User: The target is a rhodanese-like domain-containing protein from a Candidatus Woesearchaeota archaeon: MKFITAEELAKSGKNDVLMLDIRDDGKFSASTVPGSINIDVYSDIKQGNYEKVRQKLSVLPKAKEIITICNAGITAQPASLILESMGYRTKVLEDGMIGWNELSLQFRQKDVS

The starting nanobody, numbered sequentially along its chain, is: QVQLVESGGGLVQAGGSLRLSCAASGRIDGILMIGWFRQAPGKERDIVAAILVLVGFAYYADSVKGRFTISRDNAKNTVYLQMNSLKPEDTAVYYCNAIAEDDSSDDFTQSWGQGTQVTVSS

Where does it sit?

Advisor: It covers a largely helical face, where the target's Ile45, Tyr50, Ile74, Leu81 and Ile82 offer hydrophobic surface. CDR1 meets Ile45 and Leu81, CDR2 lies around Tyr50 and Ser85, CDR3 reaches Tyr42, Lys46 and Gln77, and the framework touches the target's N-terminus. All structures and binding effects here are computed, and none has been checked by experiment.

User: What does V55M do in CDR2?

Advisor: It gives a large predicted gain and becomes the parent, the best design so far, on which the next step builds. The binder's Val55 reaches only the target's Tyr50, while methionine also packs against Ile45, Gly48 and Ile82. Its longer, flexible chain probably fills hydrophobic space that valine leaves empty.

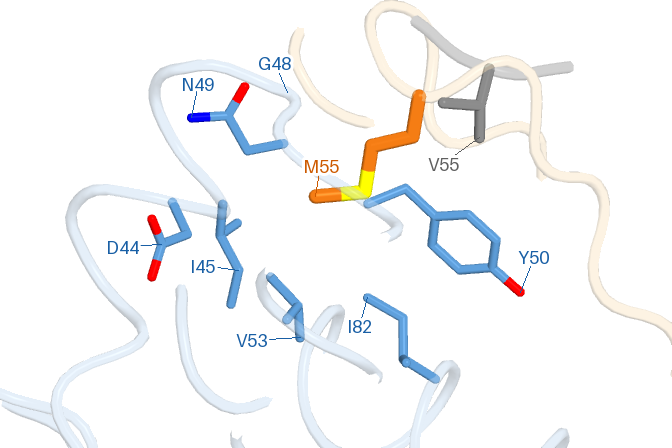
V55M near the target's Ile45, Gly48, Tyr50 and Ile82, with the old side chain gray, the new one orange and target residues blue. Dashes in these pictures mark polar contacts in a single prediction; the text counts only contacts that most of the models share.

User: And M55I at the same position?

Advisor: The modelled interaction gets much weaker. Isoleucine keeps only the target's Tyr50, and the binder's Phe57 loses its own contact with that ring. In this parent, reach seems to matter, since both β-branched residues fall short of methionine.

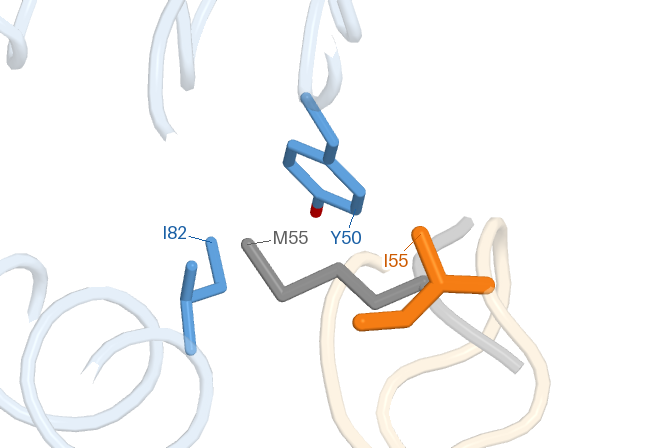
M55I beside the target's Tyr50 and Ile82, with the old binder laid onto the new pose.

User: What about F57Y+F108L?

Advisor: The pair underperforms in silico, so the parent stays. In CDR2, Tyr57 keeps the target's Ser85 but gives up Tyr50 and Ile82. In CDR3, the smaller Leu108 trades Tyr42 and Lys46 for Thr75. The binder's Met55 also loses Ile45 and Ile82, so thinner hydrophobic packing may be responsible.

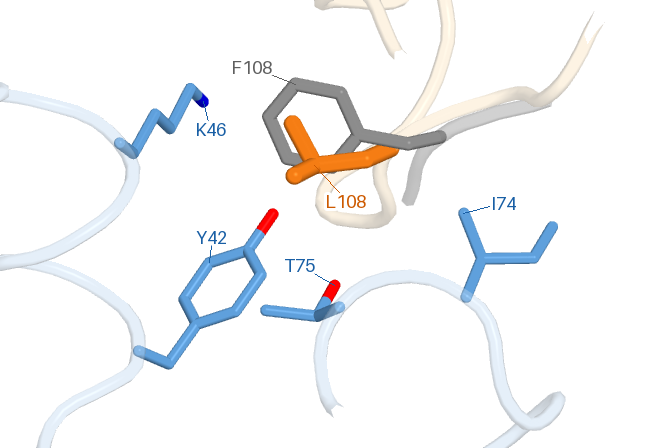
F108L among the target's Tyr42, Lys46, Ile74 and Thr75.

User: How does T109V fare?

Advisor: The prediction is essentially unchanged, and the mutation is not kept. Either side chain at this CDR3 position only grazes the target's Ile74, so swapping a hydroxyl for a methyl has little to act on.

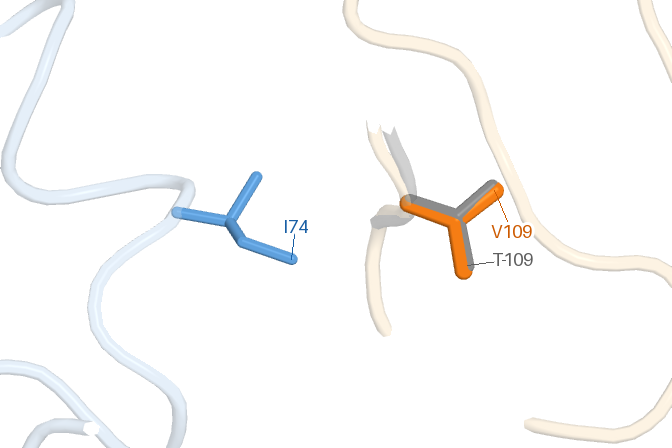
T109V next to the target's Ile74.

User: And Q110S, next door?

Advisor: It comes out about level in silico, leaving the parent in place. The binder's Gln110 hydrogen-bonds to the target's Gln77, whereas the shorter serine merely brushes Ile74. That bond apparently contributes little, perhaps because water can replace it.

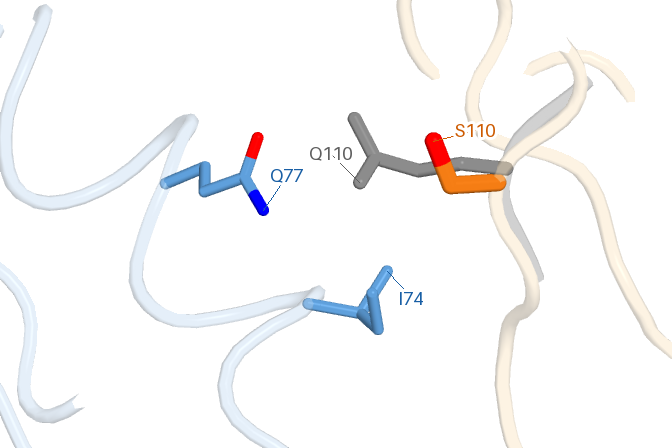
Q110S with the target's Ile74 and Gln77.

User: What happens with Y59D+E101N+T109L+Q110D?

Advisor: There is a predicted loss, and the pose shifts. In CDR2, Tyr59's hydrogen bond to the target's Glu84 gives way to an aspartate near that same acid, which is likely repulsive. Asp59 and Asn101 gain bonds to the target backbone at Met1 and Lys46, and Asp110 rests on Ile74, but Leu109 has no lasting contact. No single mutation can be blamed.

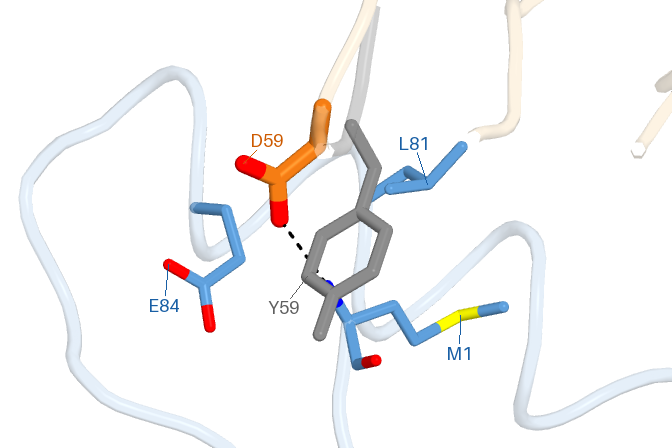
Y59D near the target's Met1, Leu81 and Glu84, with the old binder laid onto the new pose.

User: What about L32Y+L52N+L54R+E101G?

Advisor: This underperforms badly in silico, with no reliable pose to read contacts from. In the parent, CDR1's Leu32 rests on the target's Ile45 and CDR2's Leu52 on Pro78 and Ile82, while the binder's Leu54 and Glu101 are peripheral. Putting polar asparagine against that hydrophobic patch is one plausible cause.

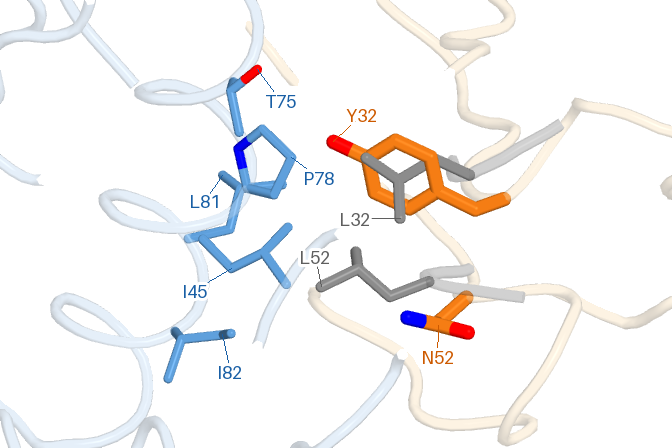
L32Y and L52N laid onto the earlier pose, near the target's Ile45, Pro78, Leu81 and Ile82.

User: And L32H+F57Y?

Advisor: The modelled interaction weakens. His32 hydrogen-bonds to the target's Tyr50 and Ile45 backbone and packs against Lys46, where leucine simply touched Ile45. However, Tyr57 again gives up Tyr50 and Ile82, and the framework loses contacts with the target's Met1 and Leu81. The new bonds seemingly do not cover those costs.

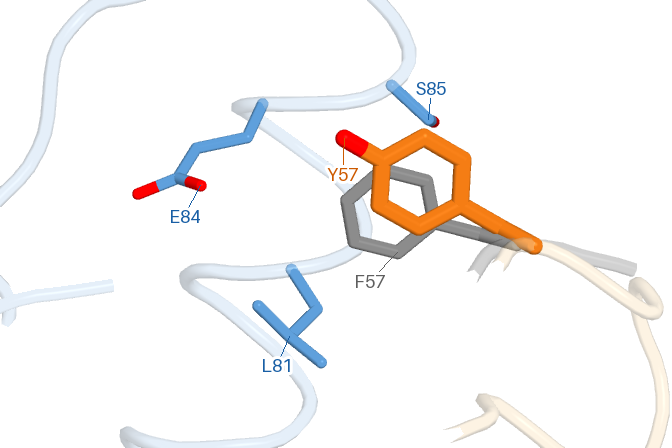
F57Y by the target's Leu81, Glu84 and Ser85, with the old binder laid onto the new pose.

User: How about L32Y+D107W?

Advisor: A large predicted loss follows. Tyr32 leaves the target's Ile45 for Lys46, bonding to its backbone. Asp107 in CDR3 lies lightly against Tyr42, Asn71 and Thr75, while tryptophan finds no stable partner. Exposed bulk may be costly, though these contacts hardly explain so big a drop.

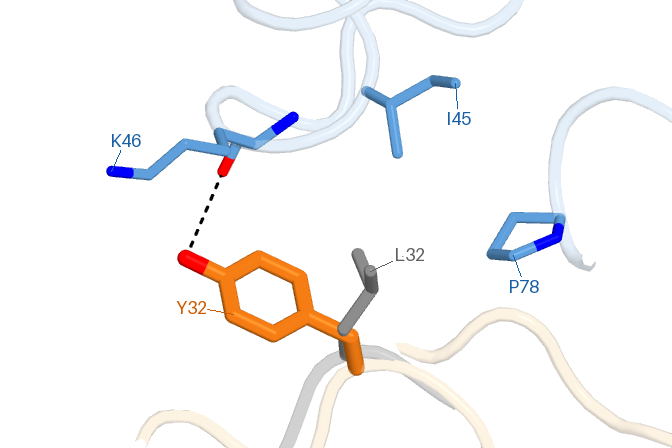
L32Y near the target's Ile45, Lys46 and Pro78.

User: What does M33E+L52N+F57L+D106S do?

Advisor: The modelled interaction gets far weaker, and no trustworthy pose emerges. The parent's Met33, Leu52 and Phe57 together cover the target's Tyr50, Pro78, Leu81 and Ile82, and Asp106 makes a backbone hydrogen bond with Tyr42. A charge, an amide and a smaller side chain probably suit that nonpolar surface poorly.

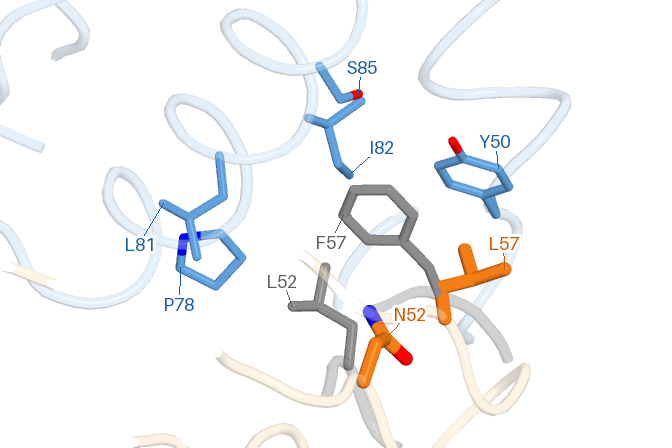
F57L and L52N laid onto the earlier pose, near the target's Tyr50, Pro78, Leu81, Ile82 and Ser85.

User: What about L32H+M33Q+F57Y+F108L?

Advisor: It outperforms the parent in silico, and all four mutations carry forward. His32 bonds to the target's Tyr50 and Ile45 backbone, Gln33 keeps methionine's contact with Leu81, and Tyr57 retains only Ser85. Leu108 leaves Tyr42 and Lys46 to pack on Thr75, adding a backbone hydrogen bond. The binder's Leu52 also gains Tyr50, and its Phe37 moves from Met1 to Phe3.

Three of these mutations appeared in pairs that lost ground. M33Q is the newcomer, but it is never tried alone, so the credit belongs to the combination.

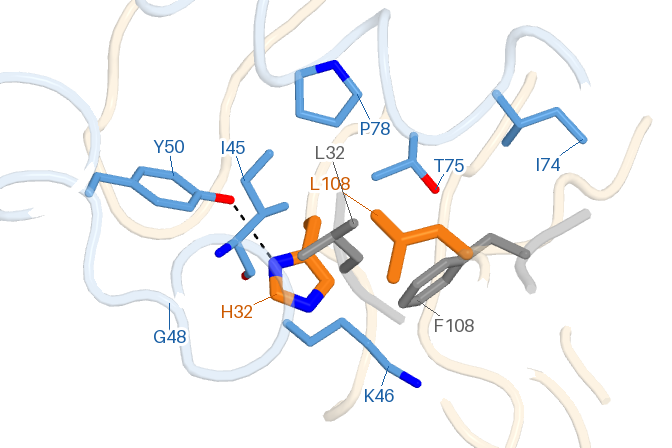
F108L and L32H with the target's Ile45, Lys46, Tyr50, Ile74 and Thr75.

User: And Q33V+L52V+Y59I+E101D?

Advisor: The predicted loss is large. Val52 keeps the target's Tyr50 and Leu81 but no longer reaches Pro78 or Ile82, and Ile59 gives up Met1 and Glu84. Val33 picks up Pro78, while Asp101 stays marginal. The shorter CDR2 side chains probably leave the surface underfilled.

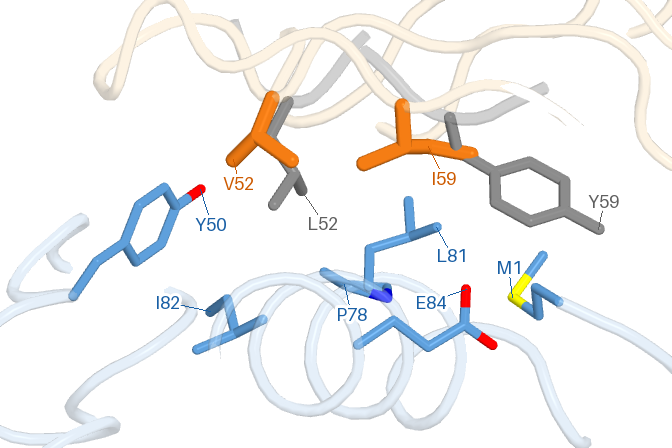
L52V and Y59I near the target's Met1, Tyr50, Pro78, Leu81, Ile82 and Glu84.

User: What does L52F do by itself?

Advisor: It underperforms by a wide margin in silico. The ring keeps the target's Tyr50, Leu81 and Ile82 but loses Pro78. Nearby, the binder's His32 loses its bond to Tyr50 and Gln33 comes off Leu81. This suggests a space shaped for leucine, where a rigid ring disturbs its neighbours.

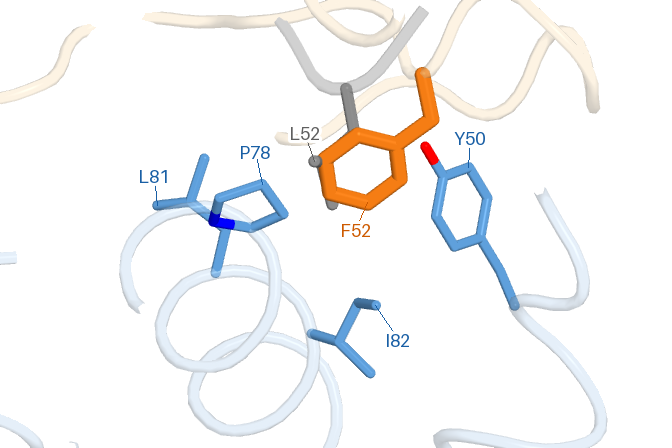
L52F among the target's Tyr50, Pro78, Leu81 and Ile82.

User: How does Y57N+Y59N+D106E+Q110L fare?

Advisor: The modelled interaction gets weaker, in a different pose. Asn57 loses the target's Ser85, and Asn59 moves from Met1, Leu81 and Glu84 to Gly48. Glu106 touches Lys27 without aspartate's salt bridge, and Leu110 only skims Ile74. Removing both CDR2 rings may take away support for the earlier orientation.

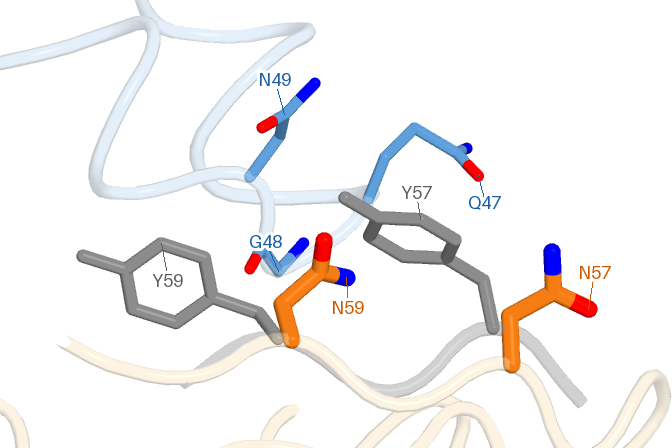
Y59N and Y57N with the target's Gln47, Gly48 and Asn49, the old binder laid onto the new pose.

User: What about L54K+M55I?

Advisor: This brings a predicted gain and becomes the parent. The binder's Lys54 keeps leucine's packing on the target's Tyr50 and adds a hydrogen bond to the Gly48 backbone, a fitting job for a long chain with a charged tip. Ile55 makes only faint contact, while the binder's Gln33 gains a bond to Gln77.

M55I alone was costly earlier, but by this step Met55 touches only Tyr50, so there is presumably less to lose. The two mutations' shares cannot be separated.

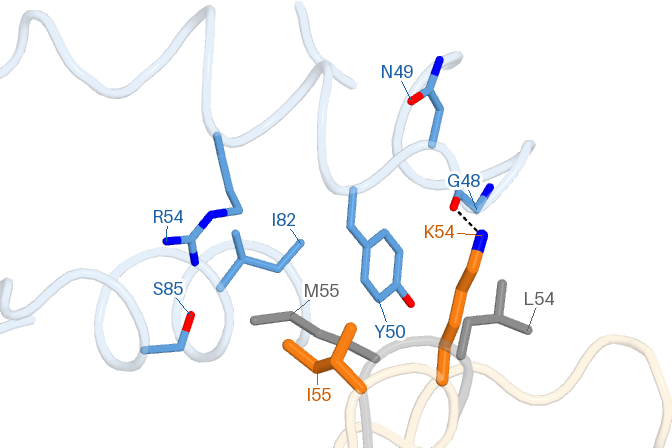
L54K and M55I near the target's Gly48, Tyr50, Ile82 and Ser85.

User: And Y57M+Y59H?

Advisor: In silico, it underperforms. Tyr57 now spans the target's Leu81, Glu84 and Ser85, but methionine keeps only Ser85. His59 holds Leu81 and loses Met1, and the bonds from the binder's Gln33 and Lys54 vanish too. Broad rings seem to cover this helix better.

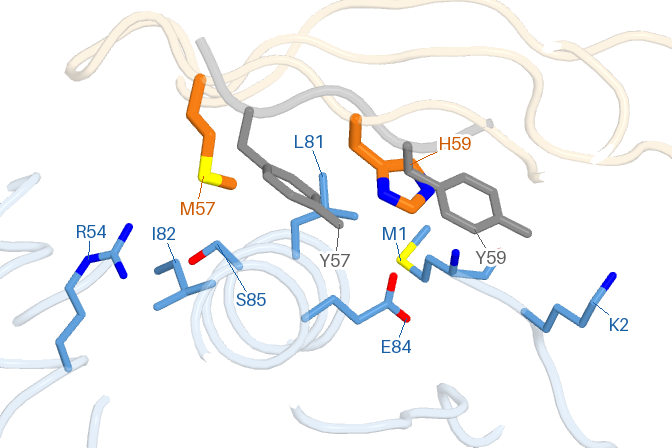
Y57M and Y59H near the target's Met1, Leu81, Glu84 and Ser85.

User: What happens with K54Y+Y57R+D106A+D107I?

Advisor: The modelled interaction weakens sharply. The binder's Tyr54 loses the bond to the target's Gly48, and Arg57 leaves the Leu81 helix and ends up near the target's Arg54, a like charge. Ile107 cannot make aspartate's hydrogen bonds to Tyr42 and Asn71. Ala106 removes an acid from beside the target's Asp24, but any relief appears outweighed.

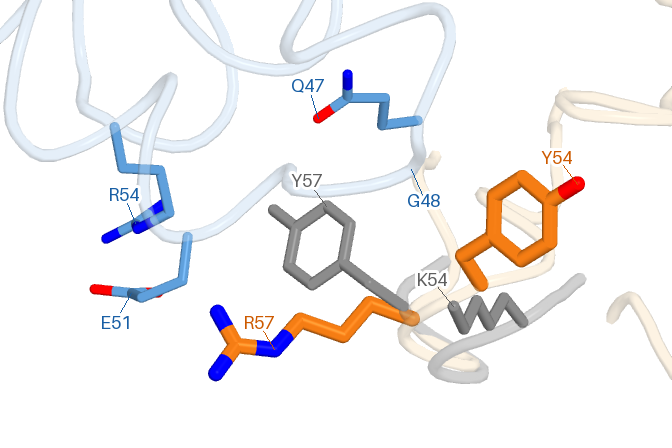
Y57R and K54Y with the target's Gln47, Gly48, Glu51 and Arg54, the old binder laid onto the new pose.

User: What about I99Y in CDR3?

Advisor: It causes a large predicted loss and leaves no dependable pose. The parent's Ile99 nestles against the target's Ile74, Gln77 and Pro78, where tyrosine is probably too bulky.

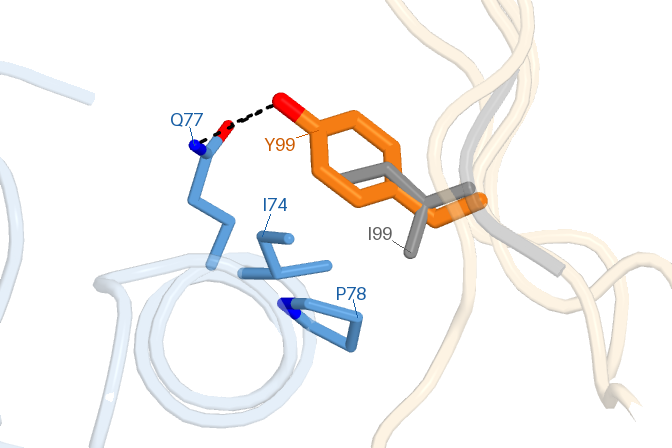
I99Y beside the target's Ile74, Gln77 and Pro78.

User: And L52I+E101Q+S105E+D107W?

Advisor: This strongly underperforms in silico. Ile52 loses the target's Ile82, Glu105 lacks serine's backbone bond with Lys46, and Trp107 forfeits the bonds to Tyr42 and Asn71. Gln101 remains peripheral. Both poorer packing and lost polar contacts could contribute.

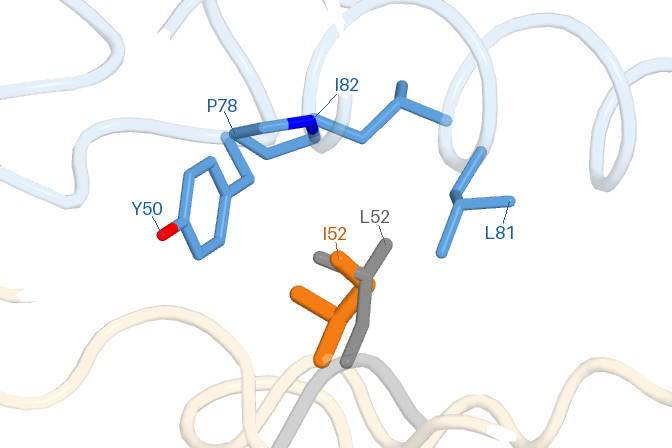
L52I among the target's Tyr50, Pro78, Leu81 and Ile82.

User: Which design comes out best overall?

Advisor: The one carrying L32H+M33Q+L54K+V55I+F57Y+F108L, which far outperforms the start in silico and has a confidently predicted interface: QVQLVESGGGLVQAGGSLRLSCAASGRIDGIHQIGWFRQAPGKERDIVAAILVKIGYAYYADSVKGRFTISRDNAKNTVYLQMNSLKPEDTAVYYCNAIAEDDSSDDLTQSWGQGTQVTVSS

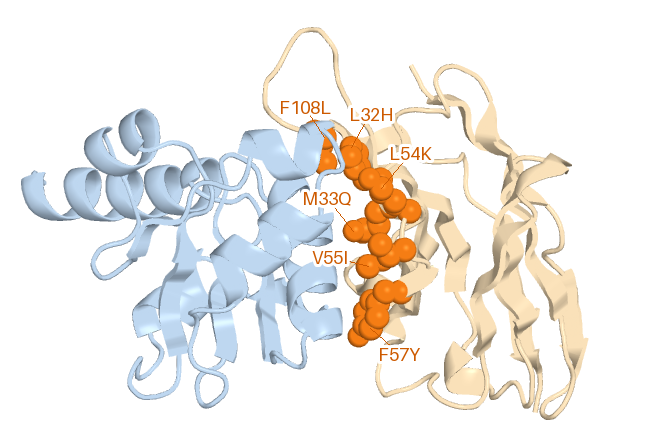
The final complex, with the target pale blue, the binder pale orange and side chains that differ from the start as orange spheres.

User: So what does this target want from a binder?

Advisor: The predictions favor closely fitted aliphatic side chains at the centre: binder Leu52 against the target's Tyr50, Pro78, Leu81 and Ile82, and binder Ile99 against Ile74, Gln77 and Pro78. Aromatic rings at binder positions 57 and 59 cover the region around Leu81. Position 55 depends on context, favoring methionine when it can reach Ile45 and Ile82.

Around that core, they favor hydrogen-bonding groups, though these are only assessed in combination. The binder's His32 pairs with the target's Tyr50, Gln33 with Gln77, Lys54 with the Gly48 backbone, and Asp107 with Tyr42 and Asn71. Binder positions 109 and 110 look tolerant of small changes.

The predictions argue most clearly against rings at binder positions 52 and 99. More tentatively, they disfavor smaller or polar residues at 52, bulky hydrophobes at 107, and like charges facing the target's Glu84 or Arg54.